Designing a minibinder against an Acinetobacter BLUF domain

This site on the BLUF domain-containing protein of Acinetobacter shaoyimingii mixes aromatic and aliphatic side chains with charges of both signs and exposed backbone. A binder must cover the greasy patches without leaving nearby polar groups buried and unpaired. All structures here, and all gains, losses and ties, are computed rather than measured.

The target sequence is MLYQFCYCSTASTKPPEIFDDLRSILTEAYHFNHYHEISGVLYYADGYFFQCVEGEKQHLDQLVEKLKKDQRHKDLKFYGFKIIAERNFAAWKMKYVARHSEIKTYLSDLGFDSFNLNDLDDDAIDILLDILIKADDQPLKSPD

The 77-residue starting binder is MIKEKIYEALESAEPYLSKEEFESIKSNLDKIFKDGDKEALNQAFIQFPSLNERPELPDENVDKISKAINYLLYLLQ

In silico complex, binder last:
């Protein structure tokens, strides 16, 4: 049975130190997710993280425990588990998304400040997730 | 190709970088694709996301750099 969970958090460090944290987070997440057959997305902008991950419940439970102990972020807000029929990020062990106009425009049109994701409710997170699913083309794109 | 897309992202951002920054990132990419240099890959994972947080960088460049970061993550496979 395939599960999904999302969370928001605040980065513990600021630029330039945050970029070394981000490097280690991305590389560790890639390896952990590869080993446990997890797929997902990590969004980082202006000191805030959003992550959505997909996989088997037991492996996602392990990830949740690691996230709670991770000192590279704080103020964690978990949006719970959902059962999903198919992966949204199947091609990605960890899809990285940064600040860009499409995300900012969509959040602004909905009345949200894109700089503080921790204030978003469940409905807003679903919308953000939909943007993140659609924001990227294929990971191994072939030109026409 | 993935390699060409990563270099294109860097080259498109050149007007917004100092010569030293551009050459540093390019040198790391050259090492990654020539020798599979893991330390250069680690440095690229620091350098590319840091470009995306610069307020002077246009959104179209942020998009290209984000795609380059995702391509670099595929190189870990």

The binder meets the target mainly through its third and fourth helices. Each mutant is made from the best design so far and compared with it, and replacements always refer to the binder.

Does E53V make this a weaker binder? Yes, it is predicted to be weaker. In the third helix, E53 rests on target F19 and Y44 and hydrogen-bonds to the backbone of target D46, despite their like charges. Valine is shorter and cannot make that bond, but the mutant has no reliable modelled placement, so the cause is uncertain.

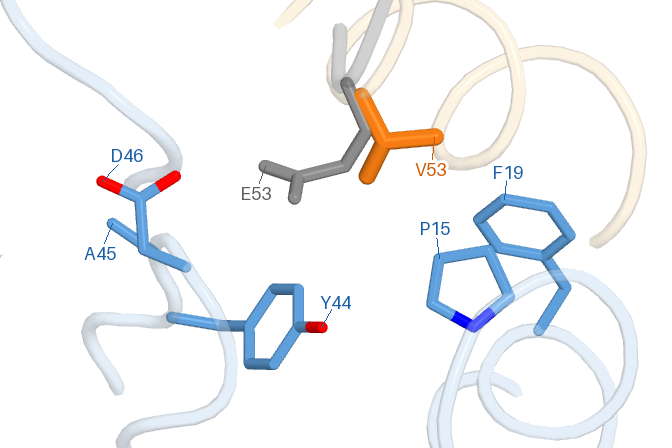
E53V near target F19, Y44 and D46, with the old side chain gray, the new one orange and target residues blue. Only one of the repeated predictions is pictured each time, with dashes for its possible hydrogen bonds; the discussion ignores those that don't recur across predictions.

If we introduce I46T+P49L, should we expect improvement? Yes, improvement is expected, and both are carried forward. I46 lies against target F19, D20 and R23; threonine retains F19 and hydrogen-bonds to R23. Leucine at 49 extends proline's contact with target L22 to R23 and Y96, and generally suits a helix better. Either replacement could supply the gain.

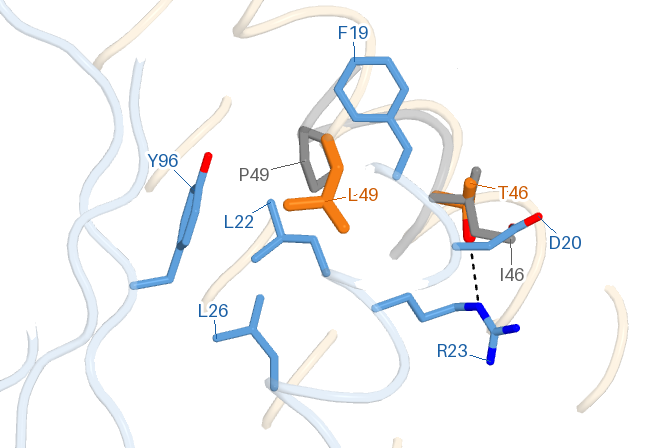
I46T+P49L with target F19, D20, L22, R23 and Y96.

Would E53L+V62A mature affinity? No, predicted affinity erodes. Leucine still covers target F19 and Y44, and both new side chains touch target R99, which V62 only grazed. However, binder T46 leaves target F19, and binder D59 loses its hydrogen bond to target S101. These shifts may outweigh the new contacts.

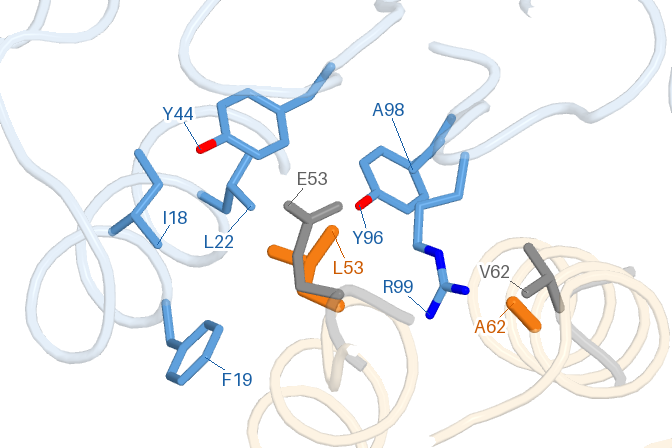
E53L+V62A with target F19, Y44, A98 and R99.

S66Q+L73Q: keep or toss? Toss; modelled binding worsens. In the fourth helix, Q66 trades serine's packing on target Y96 for hydrogen bonds to the backbone of Y96 and A98. Q73 bonds to the target's M94 backbone but abandons leucine's contacts with L26, T27 and Y30. Uncovering that largely nonpolar patch is a plausible cost, and binder N70 also loses its backbone partner at target Y96.

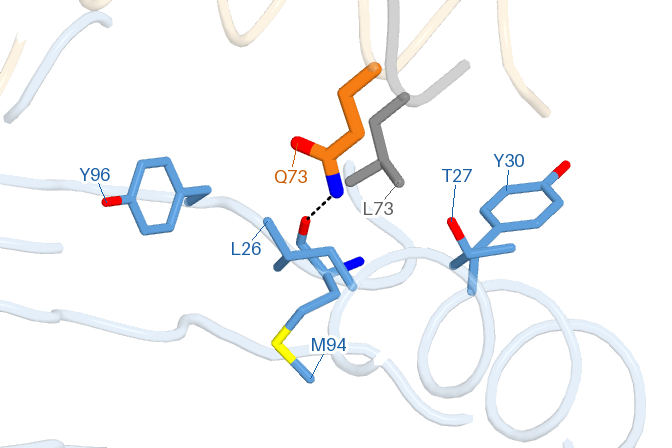
L73Q with target L26, T27, Y30 and M94.

Is the binder weaker with N70V? Yes, according to the prediction. N70 lies against target W92 and Y96 and hydrogen-bonds to the Y96 backbone. Valine touches target W92 and L140 but gives up Y96, suggesting that this strand's edge needs a polar partner even among aromatic neighbours.

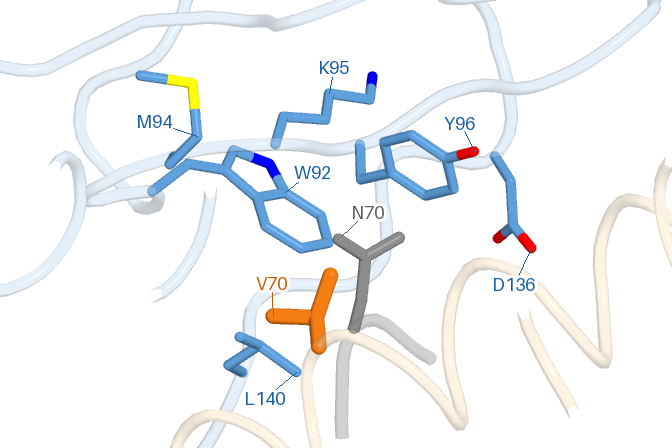
N70V with target W92, Y96 and L140.

Should we expect S50A+K67R to improve the binder? Yes, a gain is expected, and both are retained. Alanine, a good helix former, touches target F19 as serine did. Lysine at 67 merely rests against target D136, whereas arginine forms a salt bridge with it. That is a likely contributor, though the pair is not separated.

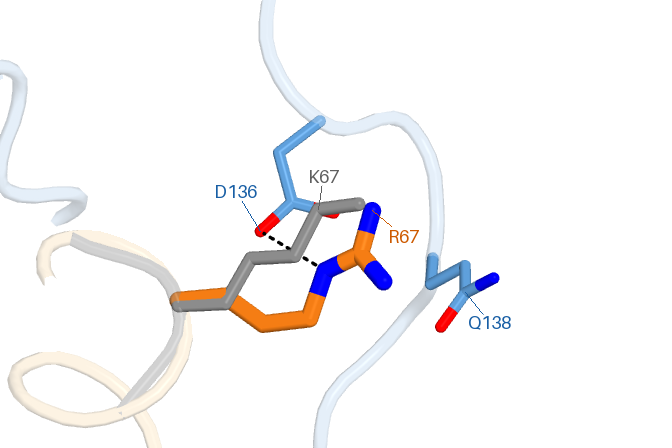
K67R with target D136 and Q138.

Does S66N+Y71L count as affinity maturation? Yes, computed affinity rises, and both join the best design so far. Where serine only packed on target Y96, N66 hydrogen-bonds to the backbone of Y96 and A98. L71 keeps tyrosine's contact with target L140 but drops its bond to Q138. The earlier Q66 made the same backbone bonds in a poorer mutant, so these bonds alone do not guarantee a gain.

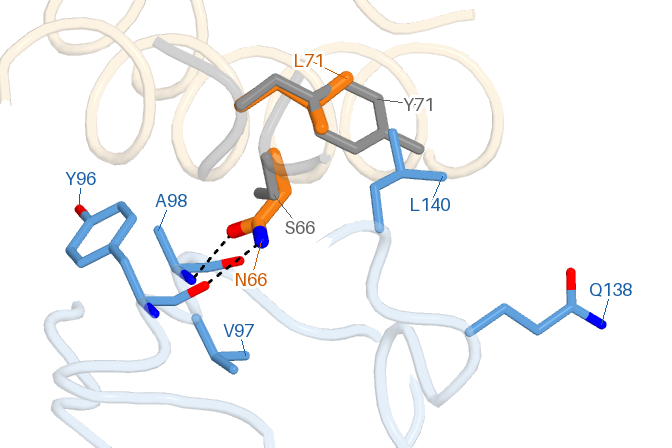
S66N+Y71L with target Y96, A98, Q138 and L140.

Keep or toss R54Q+L73M? Either, since predicted binding is about the same; the best design so far stands. Loop position 54 bonds to target R99 through its backbone, which glutamine preserves. Methionine at 73 keeps target L26 and Y30 and exchanges T27 for M94, apparently an adequate nonpolar substitute.

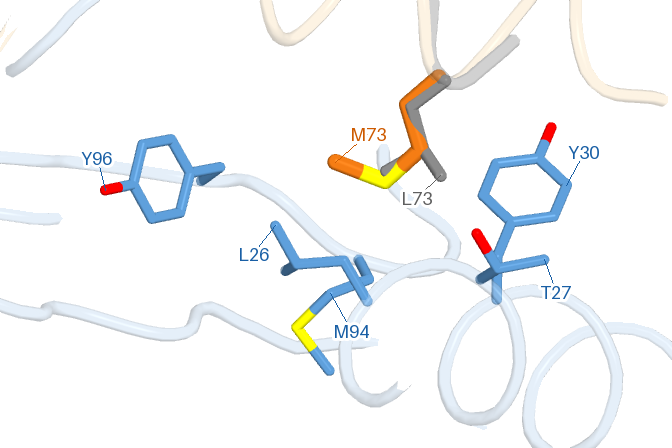
L73M with target L26, T27, Y30 and M94.

Does L49M+E53A weaken the binder? Yes, the predicted loss is large. M49 keeps target L22 and Y96 but swaps R23 for F19, while A53 touches F19 without reaching Y44. Binder T46 also loses target F19, and binder L73 loses target Y30, so the disturbance seems to spread across both helices.

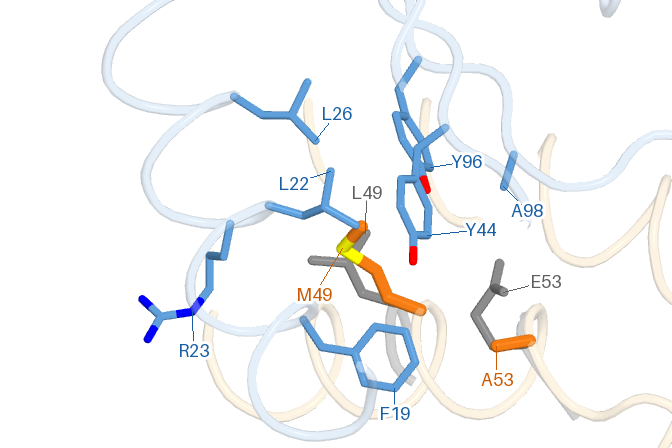
L49M+E53A with target F19, L22, R23, Y44 and Y96.

Can we expect improvement from L49R+E53M? No, expect a steep decline. No dependable bound arrangement emerges, so new contacts cannot be read. Arginine would bring positive charge to leucine's place beside target L22 and R23, and methionine removes the polar tip at 53; either might be responsible.

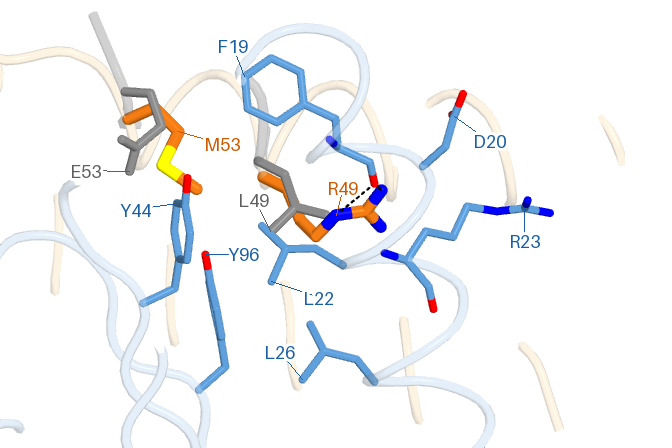
L49R+E53M with target F19, L22, R23 and Y44.

Would T46L+N70L be affinity-maturing? No, modelled affinity falls sharply, and the binder's placement is again uncertain. Leucines can supply neither threonine's hydrogen bond to target R23 nor asparagine's to the target Y96 backbone. The result fits the decline with N70V, without showing which replacement costs more.

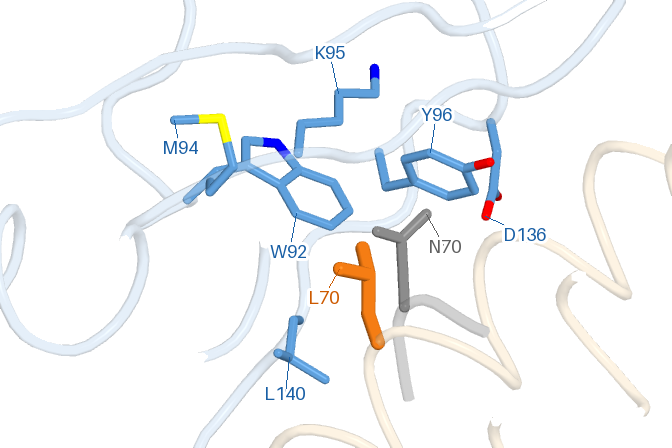
N70L with target W92, K95 and Y96.

L57E+D59N: worth keeping? No, predicted binding worsens. Loop residue L57 only brushes target R99, and glutamate finds no lasting partner. N59 hydrogen-bonds to target S101, which aspartate packed against. These contacts do not explain the decline.

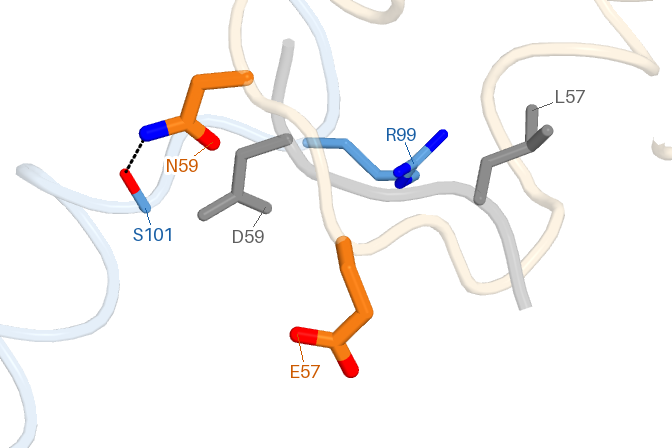
L57E+D59N with target R99 and S101.

Is A50S+R67H a weaker binder? Not weaker, just about equivalent in the prediction, and it is not adopted. Serine still touches target F19. Histidine loses arginine's salt bridge to target D136 and its bond to the Q138 backbone, but hydrogen-bonds to D136, as binder N70 now does too. Those bonds may compensate.

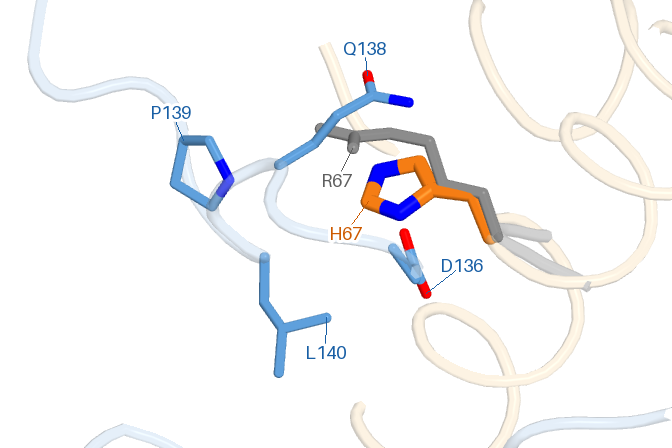
R67H with target D136, Q138 and L140.

If we introduce E53Y+R67G, should the binder improve? No, expect no meaningful change, so neither is carried forward. Tyrosine keeps target F19 and Y44 and adds P15, while glycine gives up arginine's contacts with target D136 and Q138. A gain may offset a loss, or both positions may tolerate these residues.

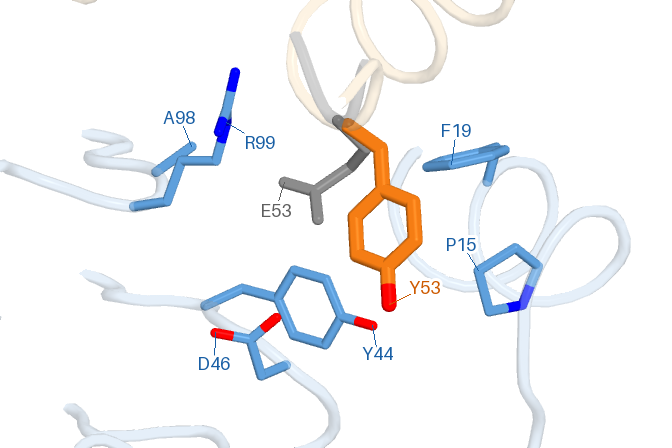
E53Y with target P15, F19 and Y44.

Would N52A mature affinity? Yes, predicted affinity improves, and the replacement is kept. In the third helix, N52 only skims target A98 and R99. With alanine, this position's backbone hydrogen-bonds to R99, binder E53 reaches the R99 backbone, and binder N70 bonds to target D136. The smaller side chain probably lets the partners settle together.

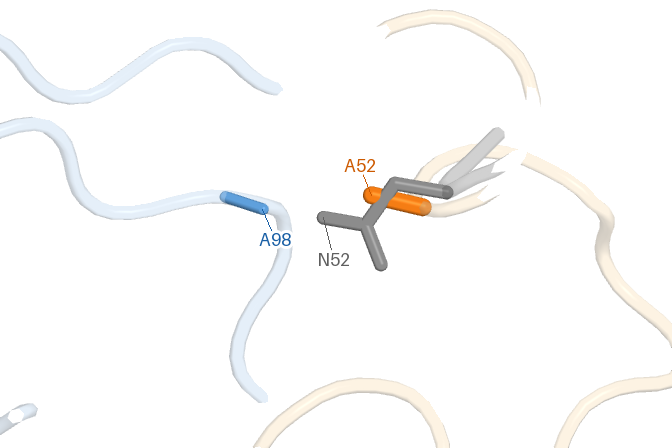
N52A beside target A98.

F45Y: keep or toss? Toss; computed binding is far worse. Both rings lie against target R23 and L26, but binder R67 loses its bond to the target Q138 backbone, and binder N70 its bond to target D136. The added hydroxyl may fit poorly and shift the binder, though the local contacts show no clear cause.

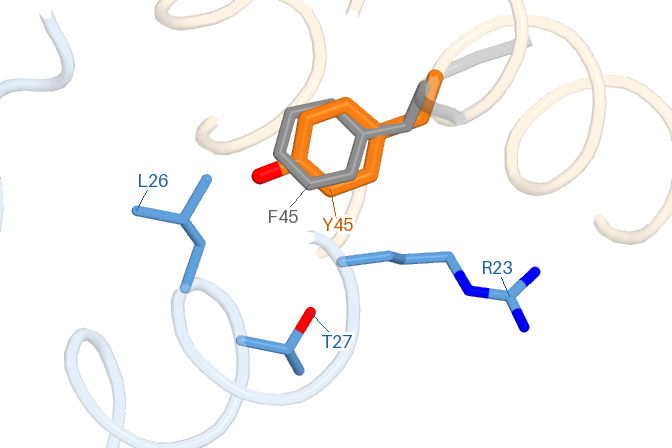
F45Y with target R23, L26 and T27.

Does T46D+I69L leave the binder weaker? Yes, it is predicted to be much weaker. Aspartate forms a salt bridge with target R23, but loses threonine's contact with F19 and sits close to the negative target D20. L69 touches target Y96 just as isoleucine did, while binder E53 loses target R99. Repulsion is a plausible cause, although I69L may contribute.

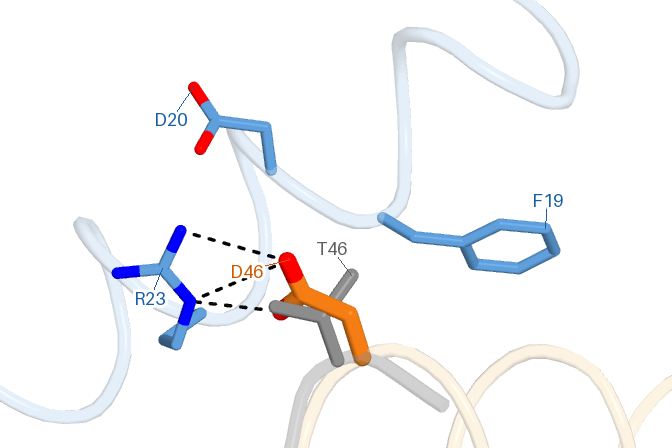
T46D with target F19, D20 and R23.

The best design overall carries I46T+P49L+S50A+N52A+S66N+K67R+Y71L. It is predicted to bind far better than the starting binder, with a confidently modelled interface.

Its sequence is MIKEKIYEALESAEPYLSKEEFESIKSNLDKIFKDGDKEALNQAFTQFLALAERPELPDENVDKINRAINLLLYLLQ

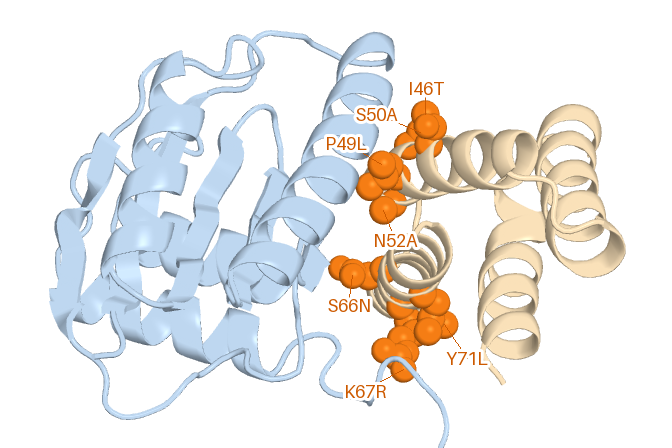
The final complex, with the target pale blue, the binder pale orange and side chains that differ from the start as orange spheres.

For this target, the predictions favor nonpolar cover over its helices: binder F45 on target R23 and L26, L49 on L22 and Y96, and leucine or methionine at 73 on L26 and Y30. Beside target F19, they favor neutral, polar threonine at binder 46 and small residues at 50 and 52. Binder 53 seems to need reach to target Y44 together with a polar tip, as glutamate and possibly tyrosine provide.

Along the target's strand and the following loop, the predictions favor asparagines at binder 66 and 70 to pair with the Y96 and A98 backbone. Binder L71 covers target L140, and R67 pairs with target D136, though that salt bridge appears dispensable. They disfavor tyrosine at binder 45 and aliphatic side chains at 53 or 70. On the less direct evidence of paired replacements, also avoid aspartate or leucine at 46, arginine or methionine at 49, and glutamine at 73.